Q: The target is a DUF4268 domain-containing protein from Bacteroidota.

Target sequence: MYSKNEASLLKKEFWTAFGTYMKPIPSASGQFINWVNYKTGIKHLYFRADVTKRQASVSVEIVHSDNEERATLFEKLSMVQSLFAATTSGEWFWQPEVYDENGQPISRIIIVKENLNIFNKADWPGIISFLKEQLTGLDAFWILVKDSFEV

Starting minibinder: MKSKEEIRAMKIRAGAILERFKESEPGAGLSQEDARFFLEYYRQISPGAARNFMRRYMKLVKKKRLAAE

Predicted starting complex, target first:
Amino acid sequence: MYSKNEASLLKKEFWTAFGTYMKPIPSASGQFINWVNYKTGIKHLYFRADVTKRQASVSVEIVHSDNEERATLFEKLSMVQSLFAATTSGEWFWQPEVYDENGQPISRIIIVKENLNIFNKADWPGIISFLKEQLTGLDAFWILVKDSFEV
Amino acid sequence: MKSKEEIRAMKIRAGAILERFKESEPGAGLSQEDARFFLEYYRQISPGAARNFMRRYMKLVKKKRLAAE
């Protein structure tokens, strides 16, 4: 059983360990990047990695107050779905509209691996392996297509 | 380092992939094999060549969607 402070410290420890693990791995561009805080270069478009007491996930999220702009960007990603599939692995769910905890609509493309617990250090190698695999695949996709998304 | 002949062969293959995609069903994407080839093509020839291919691919996708409406 973890206190709020102990849980927060353990999460920070995990993300530090993951960042250190990823540090020597270059992007598909050949540049070294911040894998924990990935910069897509496109407003409203985010790559997120998350891990809880139940699961790990990697996602592409579009967060935009204008629903038509959000839908347009999601449609554009859908046009390159075969390239996404070629650079990534596993079963990704393409969700044109889901709602966050505050009821705000987002568009999301997500893969989840269940039965991974951030508070169990024995799970950390499996979590890190999953996040690395999915983030490097997502990066390879993004490097191939991102110029088509720039304005 | 790829030879001039290998680079030419990759360019020919990239063109053939676009022609097959042009003839495919509306809504169909590239095959996984062809998509992996484009990642290798980008890494071996240039970002500029890959960007030009992506522009042509996206134009075909848009045209095929409009034709299906």

All structures and binding effects here are computed predictions, not measurements.

What do the binder mutations Q32→V in helix 2 and R51→H in helix 3 do?

A: They are predicted to weaken binding, so the starting design remains the running best. Q32 rests against the target's A86, and R51 forms a salt bridge with its D147. The mutant has no reliable pose. Histidine, shorter and mostly uncharged, probably cannot keep that bridge, but either mutation could be responsible.

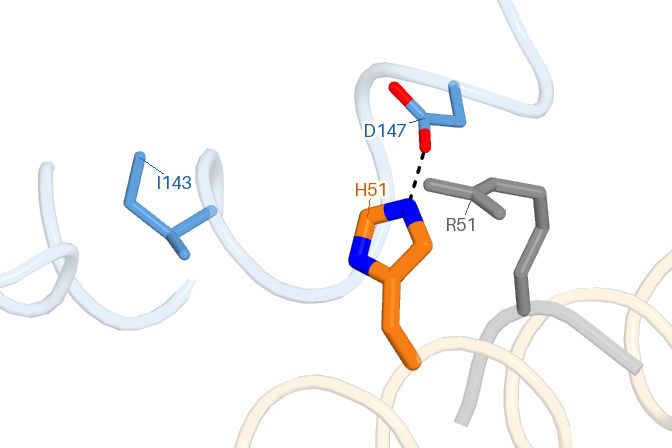
R51→H near the target's I143 and D147, with the old side chain gray, the new one orange and target residues blue. Dashes in these pictures mark polar contacts in a single prediction; the description keeps to bonds found in a majority of the models.

Q: What about Q32→D with A35→E, both in helix 2?

A: Predicted binding weakens, and the pair is dropped. Q32 and A35 lie against the target's A86 and L83. The mutant's placement is uncertain, but two negative charges would plausibly suit these nonpolar neighbors poorly.

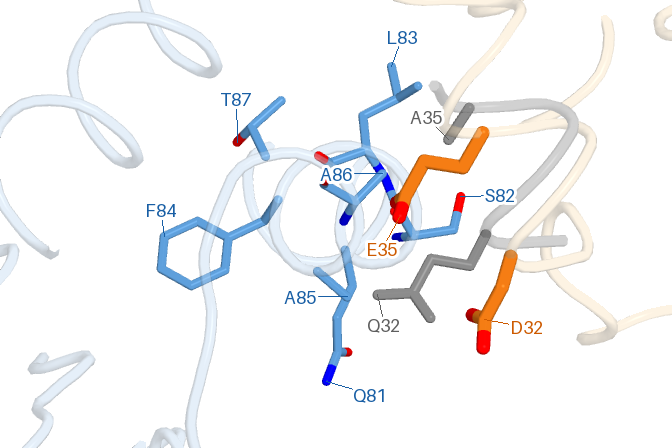
Q32→D and A35→E, overlaid on the earlier pose, beside target residues Q81 to T87.

Q: And A35→L with M54→V in helix 3?

A: Binding is predicted to stay about the same, so neither is kept. L35 adds the target's S82 to alanine's contact with L83, while V54 keeps L83 and trades V145 for L144. The binder shifts, bringing Q32 and R36 against the target's A85 and A86 respectively, but breaking R51's salt bridge and L30's hydrogen bond. Gains and losses seem to cancel.

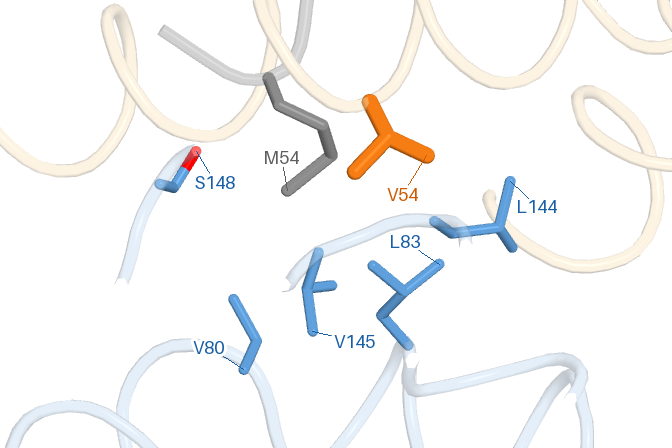
M54→V among the target's V80, L83, L144, V145 and S148.

Q: How does L30→Q, in the loop before helix 2, fare with R36→S in that helix?

A: The prediction is weaker binding, and both are discarded. L30 leans on the target's L83 and hydrogen-bonds to S82 through its backbone, while R36 only grazes A86. No clear pose emerges for the mutant. Glutamine could keep a backbone bond, so lost nonpolar packing is a likelier cause, though R36→S may contribute.

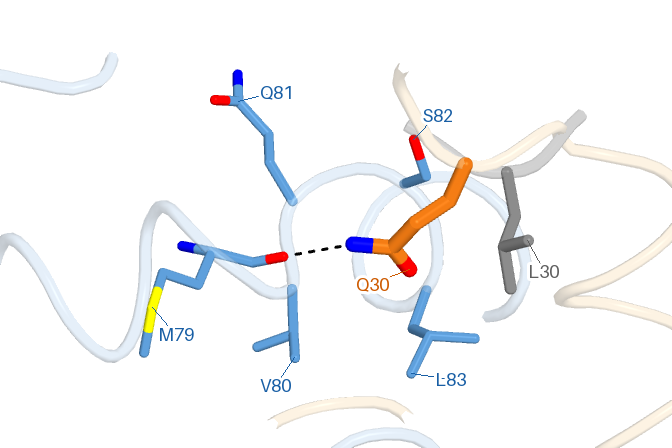
L30→Q beside target residues M79 to L83.

Q: What happens with M58→F and K62→Y in helix 3?

A: This mutant is predicted to strengthen binding and becomes the running best. M58 touches the target's K76, M79 and V80. F58 gives up M79 but reaches S148 and F149, so its ring appears to bridge two target helices. Elsewhere, the binder's A35 meets S82 and its F38 meets L83. K62 only brushes M79 and Y62 makes no lasting contact, which points to F58, although neither mutation is tested alone.

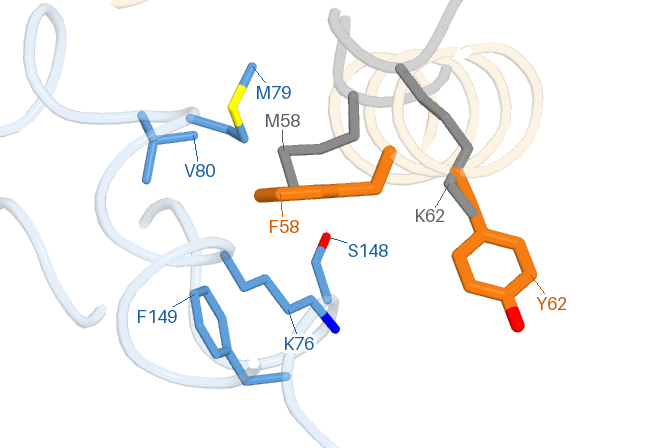
M58→F and K62→Y with the target's K76, M79, V80, S148 and F149.

Q: What comes of M54→H with F58→Q in the same helix?

A: Predicted binding weakens sharply, and the running best stands. F58 fills the space by the target's V80 and F149, while M54 lightly touches V80, L144, V145 and S148. The mutant cannot be placed with confidence. Putting two polar side chains into this largely hydrophobic patch probably costs burial with little in return.

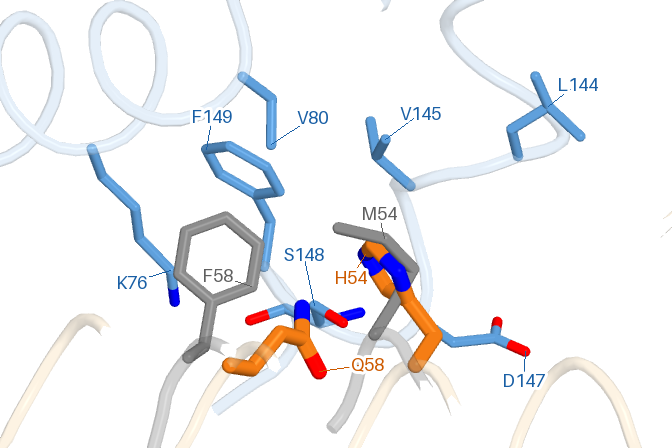
M54→H and F58→Q, overlaid on the earlier pose, near the target's K76, V80, L144, V145 and F149.

Q: And F38→Y in helix 2 with R55→E in helix 3?

A: Together they are predicted to weaken binding and are set aside. F38 sits against the target's L83 and L144, and R55 skims S148. With no dependable pose, two explanations remain open: tyrosine may bring a hydroxyl between the leucines, or glutamate may repel the target's nearby D147.

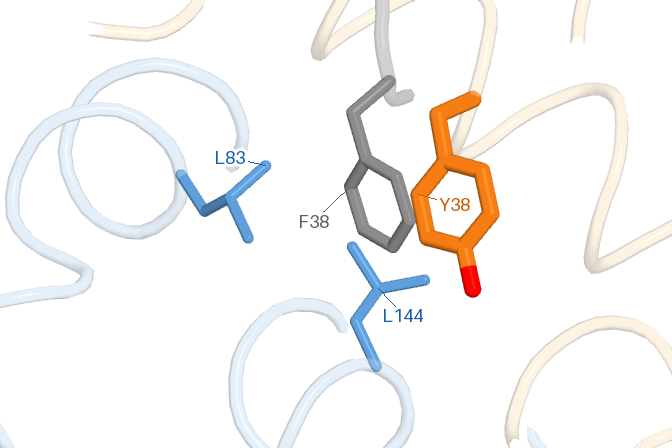
F38→Y beside the target's L83 and L144.

Q: What does R65→E do by itself, toward the end of helix 3?

A: It is predicted to weaken binding, so arginine stays. R65 lies against the target's E75 and forms a salt bridge with it. The mutant has no settled pose, consistent with an attraction turning into repulsion between two glutamates.

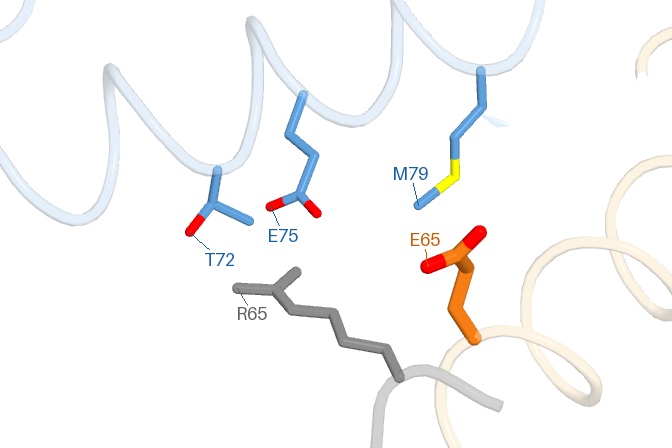
R65→E near the target's T72, E75 and M79.

Q: How about the loop mutations G29→L and S31→T?

A: They are predicted to strengthen binding greatly, and both enter the running best. G29 hardly reaches the target's M79, whereas L29 packs against it, and the binder's F58 and Y62 now meet it too. Position 31 only grazes S82 either way. Enclosing the hydrophobic M79 seems the likely gain, though the two mutations are not separated.

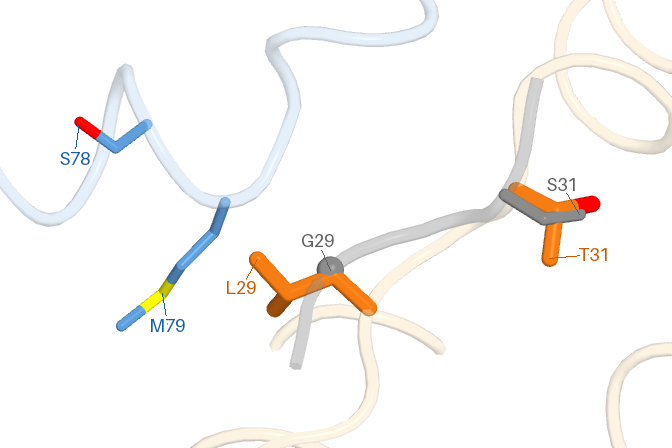
G29→L and S31→T with the target's S78 and M79.

Q: What follows from M54→S with R55→S in helix 3?

A: Predicted binding is essentially unchanged, and neither is adopted. M54 contacts the target's L83, while S54 instead touches L144 and hydrogen-bonds to its backbone. Position 55 remains marginal at S148. The binder's Q32 and Y57 gain packing as A35, L39 and Y42 lose some. The new hydrogen bond may help offset the smaller side chain.

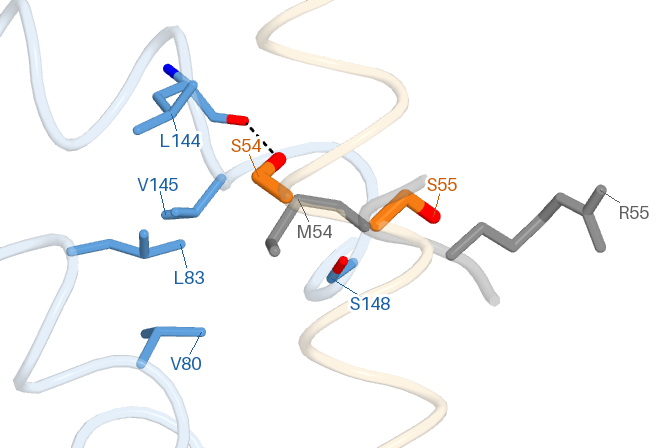
M54→S and R55→S near the target's V80, L83, L144, V145 and S148.

Q: And L39→T in helix 2 with R55→T?

A: Weaker binding is predicted, so the running best holds. T39 keeps leucine's contact with the target's T87 and adds A86, while position 55 still just skims S148. However, the binder's Y42 loses L144 and its F58 loses F149. Threonine's smaller size and lower helix preference may loosen the fit.

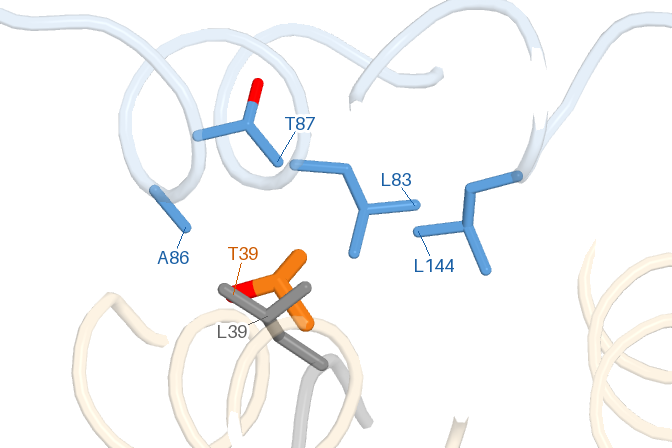
L39→T among the target's L83, A86, T87 and L144.

Q: What about L29→E in the loop with L39→A?

A: This pair is predicted to weaken binding severely and is dropped. L29 covers the target's M79, but E29 leaves it and only brushes Q81 and S82. A39 replaces packing on T87 with faint touches at A86, T87 and L144. Both mutations remove hydrophobic bulk, so both may matter.

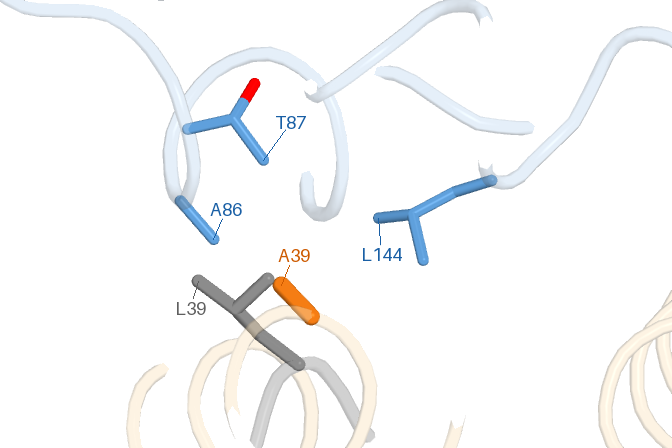
L39→A near the target's A86, T87 and L144.

Q: How does Y42→F in helix 2 fare?

A: Binding is predicted to weaken, and tyrosine stays. Both rings rest on the target's L144. In the binder, L39, R55 and F58 gain contacts, including a salt bridge from R55 to the target's D147, while A35 and R51 lose packing. These changes do not explain why removing the hydroxyl hurts.

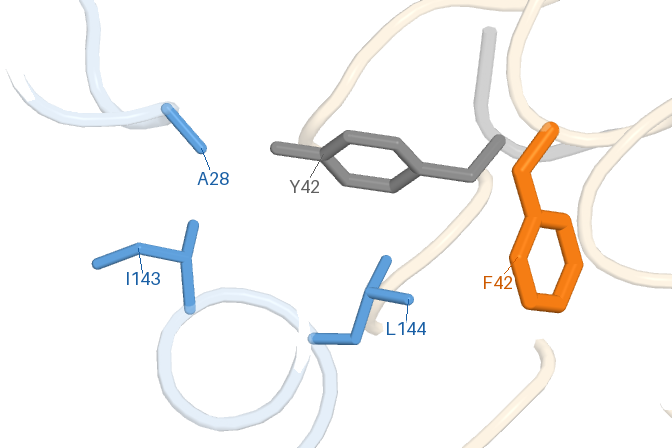
Y42→F with the target's A28, I143 and L144.

Q: What do F38→A and R51→H do together?

A: They are predicted to weaken binding substantially, and neither is kept. F38 packs against the target's L83 and L144, and R51 pairs with D147. The mutant yields no trustworthy pose, plausibly because it removes both a hydrophobic support and a charge pair. R51→H has now appeared in two weaker mutants, but never alone.

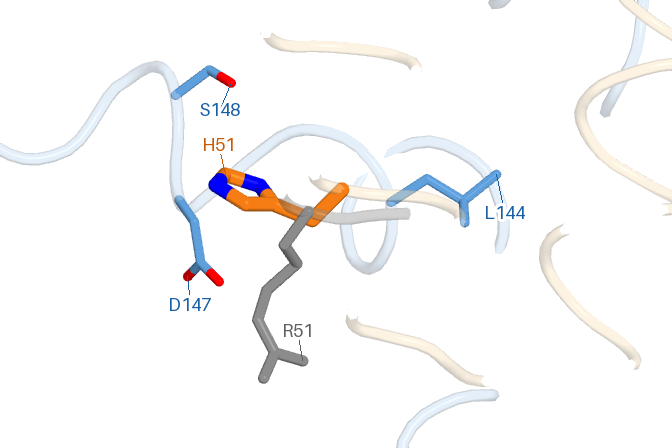
R51→H near the target's L144, D147 and S148.

Q: And A35→F alone, in helix 2?

A: It is predicted to strengthen binding, giving a new running best. Like alanine, F35 touches the target's S82 and L83, but its ring presumably covers more of them. The binder's Q32 also settles against A85 and A86, hydrogen-bonding to the A85 backbone. These gains appear to outweigh packing lost by the binder's L39, Y42 and R51.

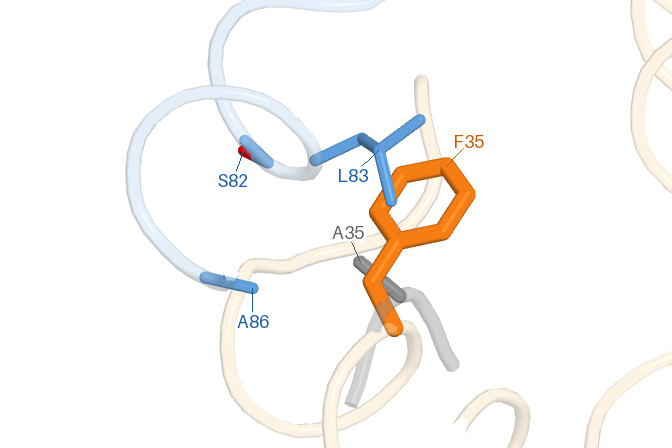
A35→F beside the target's S82, L83 and A86.

Q: What is the effect of M54→L in helix 3?

A: Predicted binding weakens, so methionine remains. Both side chains touch the target's L83, L144 and V145. The binder's Y57 gains a hydrogen bond to the M79 backbone, but its F58 loses V145. Branched leucine may disturb that neighboring ring. Since valine and serine are tolerated in earlier paired mutants, this looks like a matter of local fit.

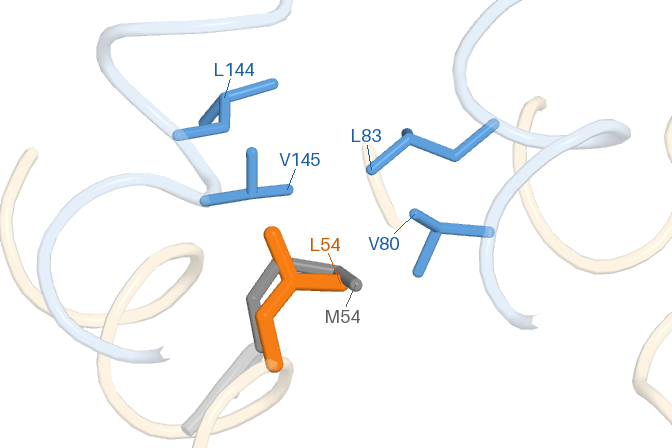
M54→L among the target's V80, L83, L144 and V145.

Q: How about F35→I in helix 2 with Y62→H in helix 3?

A: A large weakening of binding is predicted, and both are discarded. I35 touches the target's V80 instead of S82 and L83. H62 fails to keep tyrosine's hold on M79, and the binder's M54 loses V145. Losing either large ring could account for the decline.

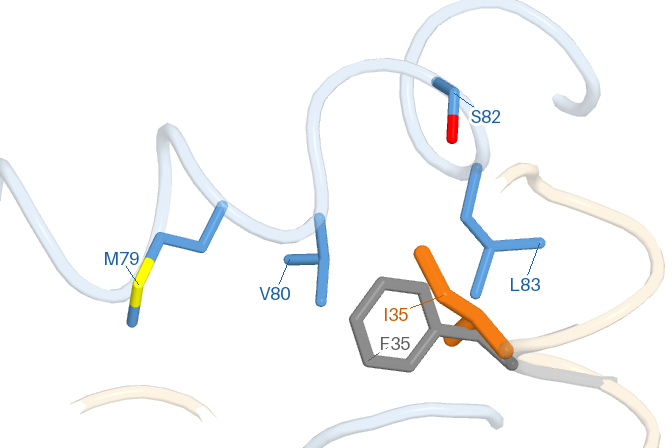
F35→I, with the old binder overlaid on the new pose, near the target's M79, V80, S82 and L83.

Q: What does R36→Y do in helix 2?

A: It is predicted to weaken binding markedly, so arginine stays. Either residue packs on the target's A86. The binder's Q32 loses its hydrogen bond to the A85 backbone, while Y57 gains one to the M79 backbone. The rigid ring may displace Q32, but this exchange hardly explains so large an effect.

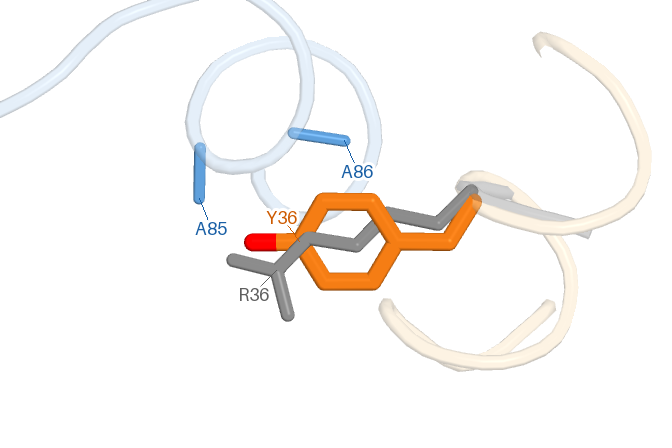
R36→Y beside the target's A85 and A86.

Q: Which design comes out best overall?

A: The one carrying G29→L, S31→T, A35→F, M58→F and K62→Y. It has a confidently modelled interface and is predicted to bind far more strongly than the starting design.

Final sequence: MKSKEEIRAMKIRAGAILERFKESEPGALLTQEDFRFFLEYYRQISPGAARNFMRRYFKLVYKKRLAAE

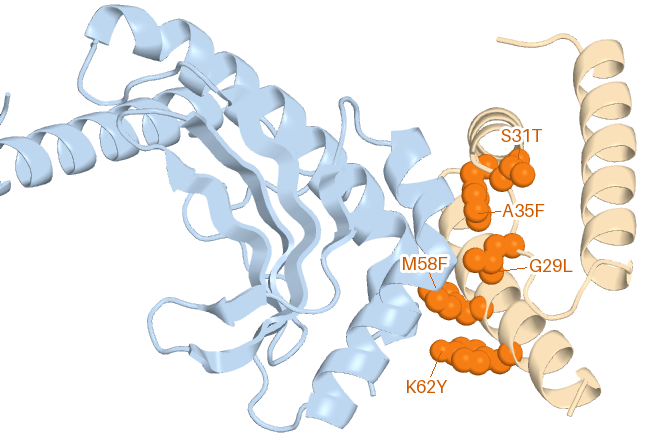
The final complex, with the target pale blue, the binder pale orange and side chains that differ from the start as orange spheres.

Q: What does this target want from a binder?

A: The predictions favor broad hydrophobic cover over two target helices. The binder's F58 spans them, touching M79 and V80 on one and V145 and F149 on the other. Binder residues L29, V61 and Y62 help surround the target's M79. A large ring at binder position 35 suits the target's S82 and L83, while L39 and M54 cover its L83 and L144. Position 54 tolerates some smaller residues in paired mutants, but leucine fares worse than methionine.

Around this core, the predictions favor arginines facing the target's acids: R65 at E75, and R51 or, in the final design, R55 at D147. The binder's L30 backbone and Q32 add hydrogen bonds to S82 and A85. Keeping the binder's R36 and Y42 is also favored, for less clear reasons.

They disfavor a negative charge at binder position 65 and, on evidence from paired mutations, acids at 29, 32 or 35, a polar residue at 58, and shrinking F38 or L39. Added bulk appears to help where it covers exposed nonpolar surface without disturbing neighboring contacts.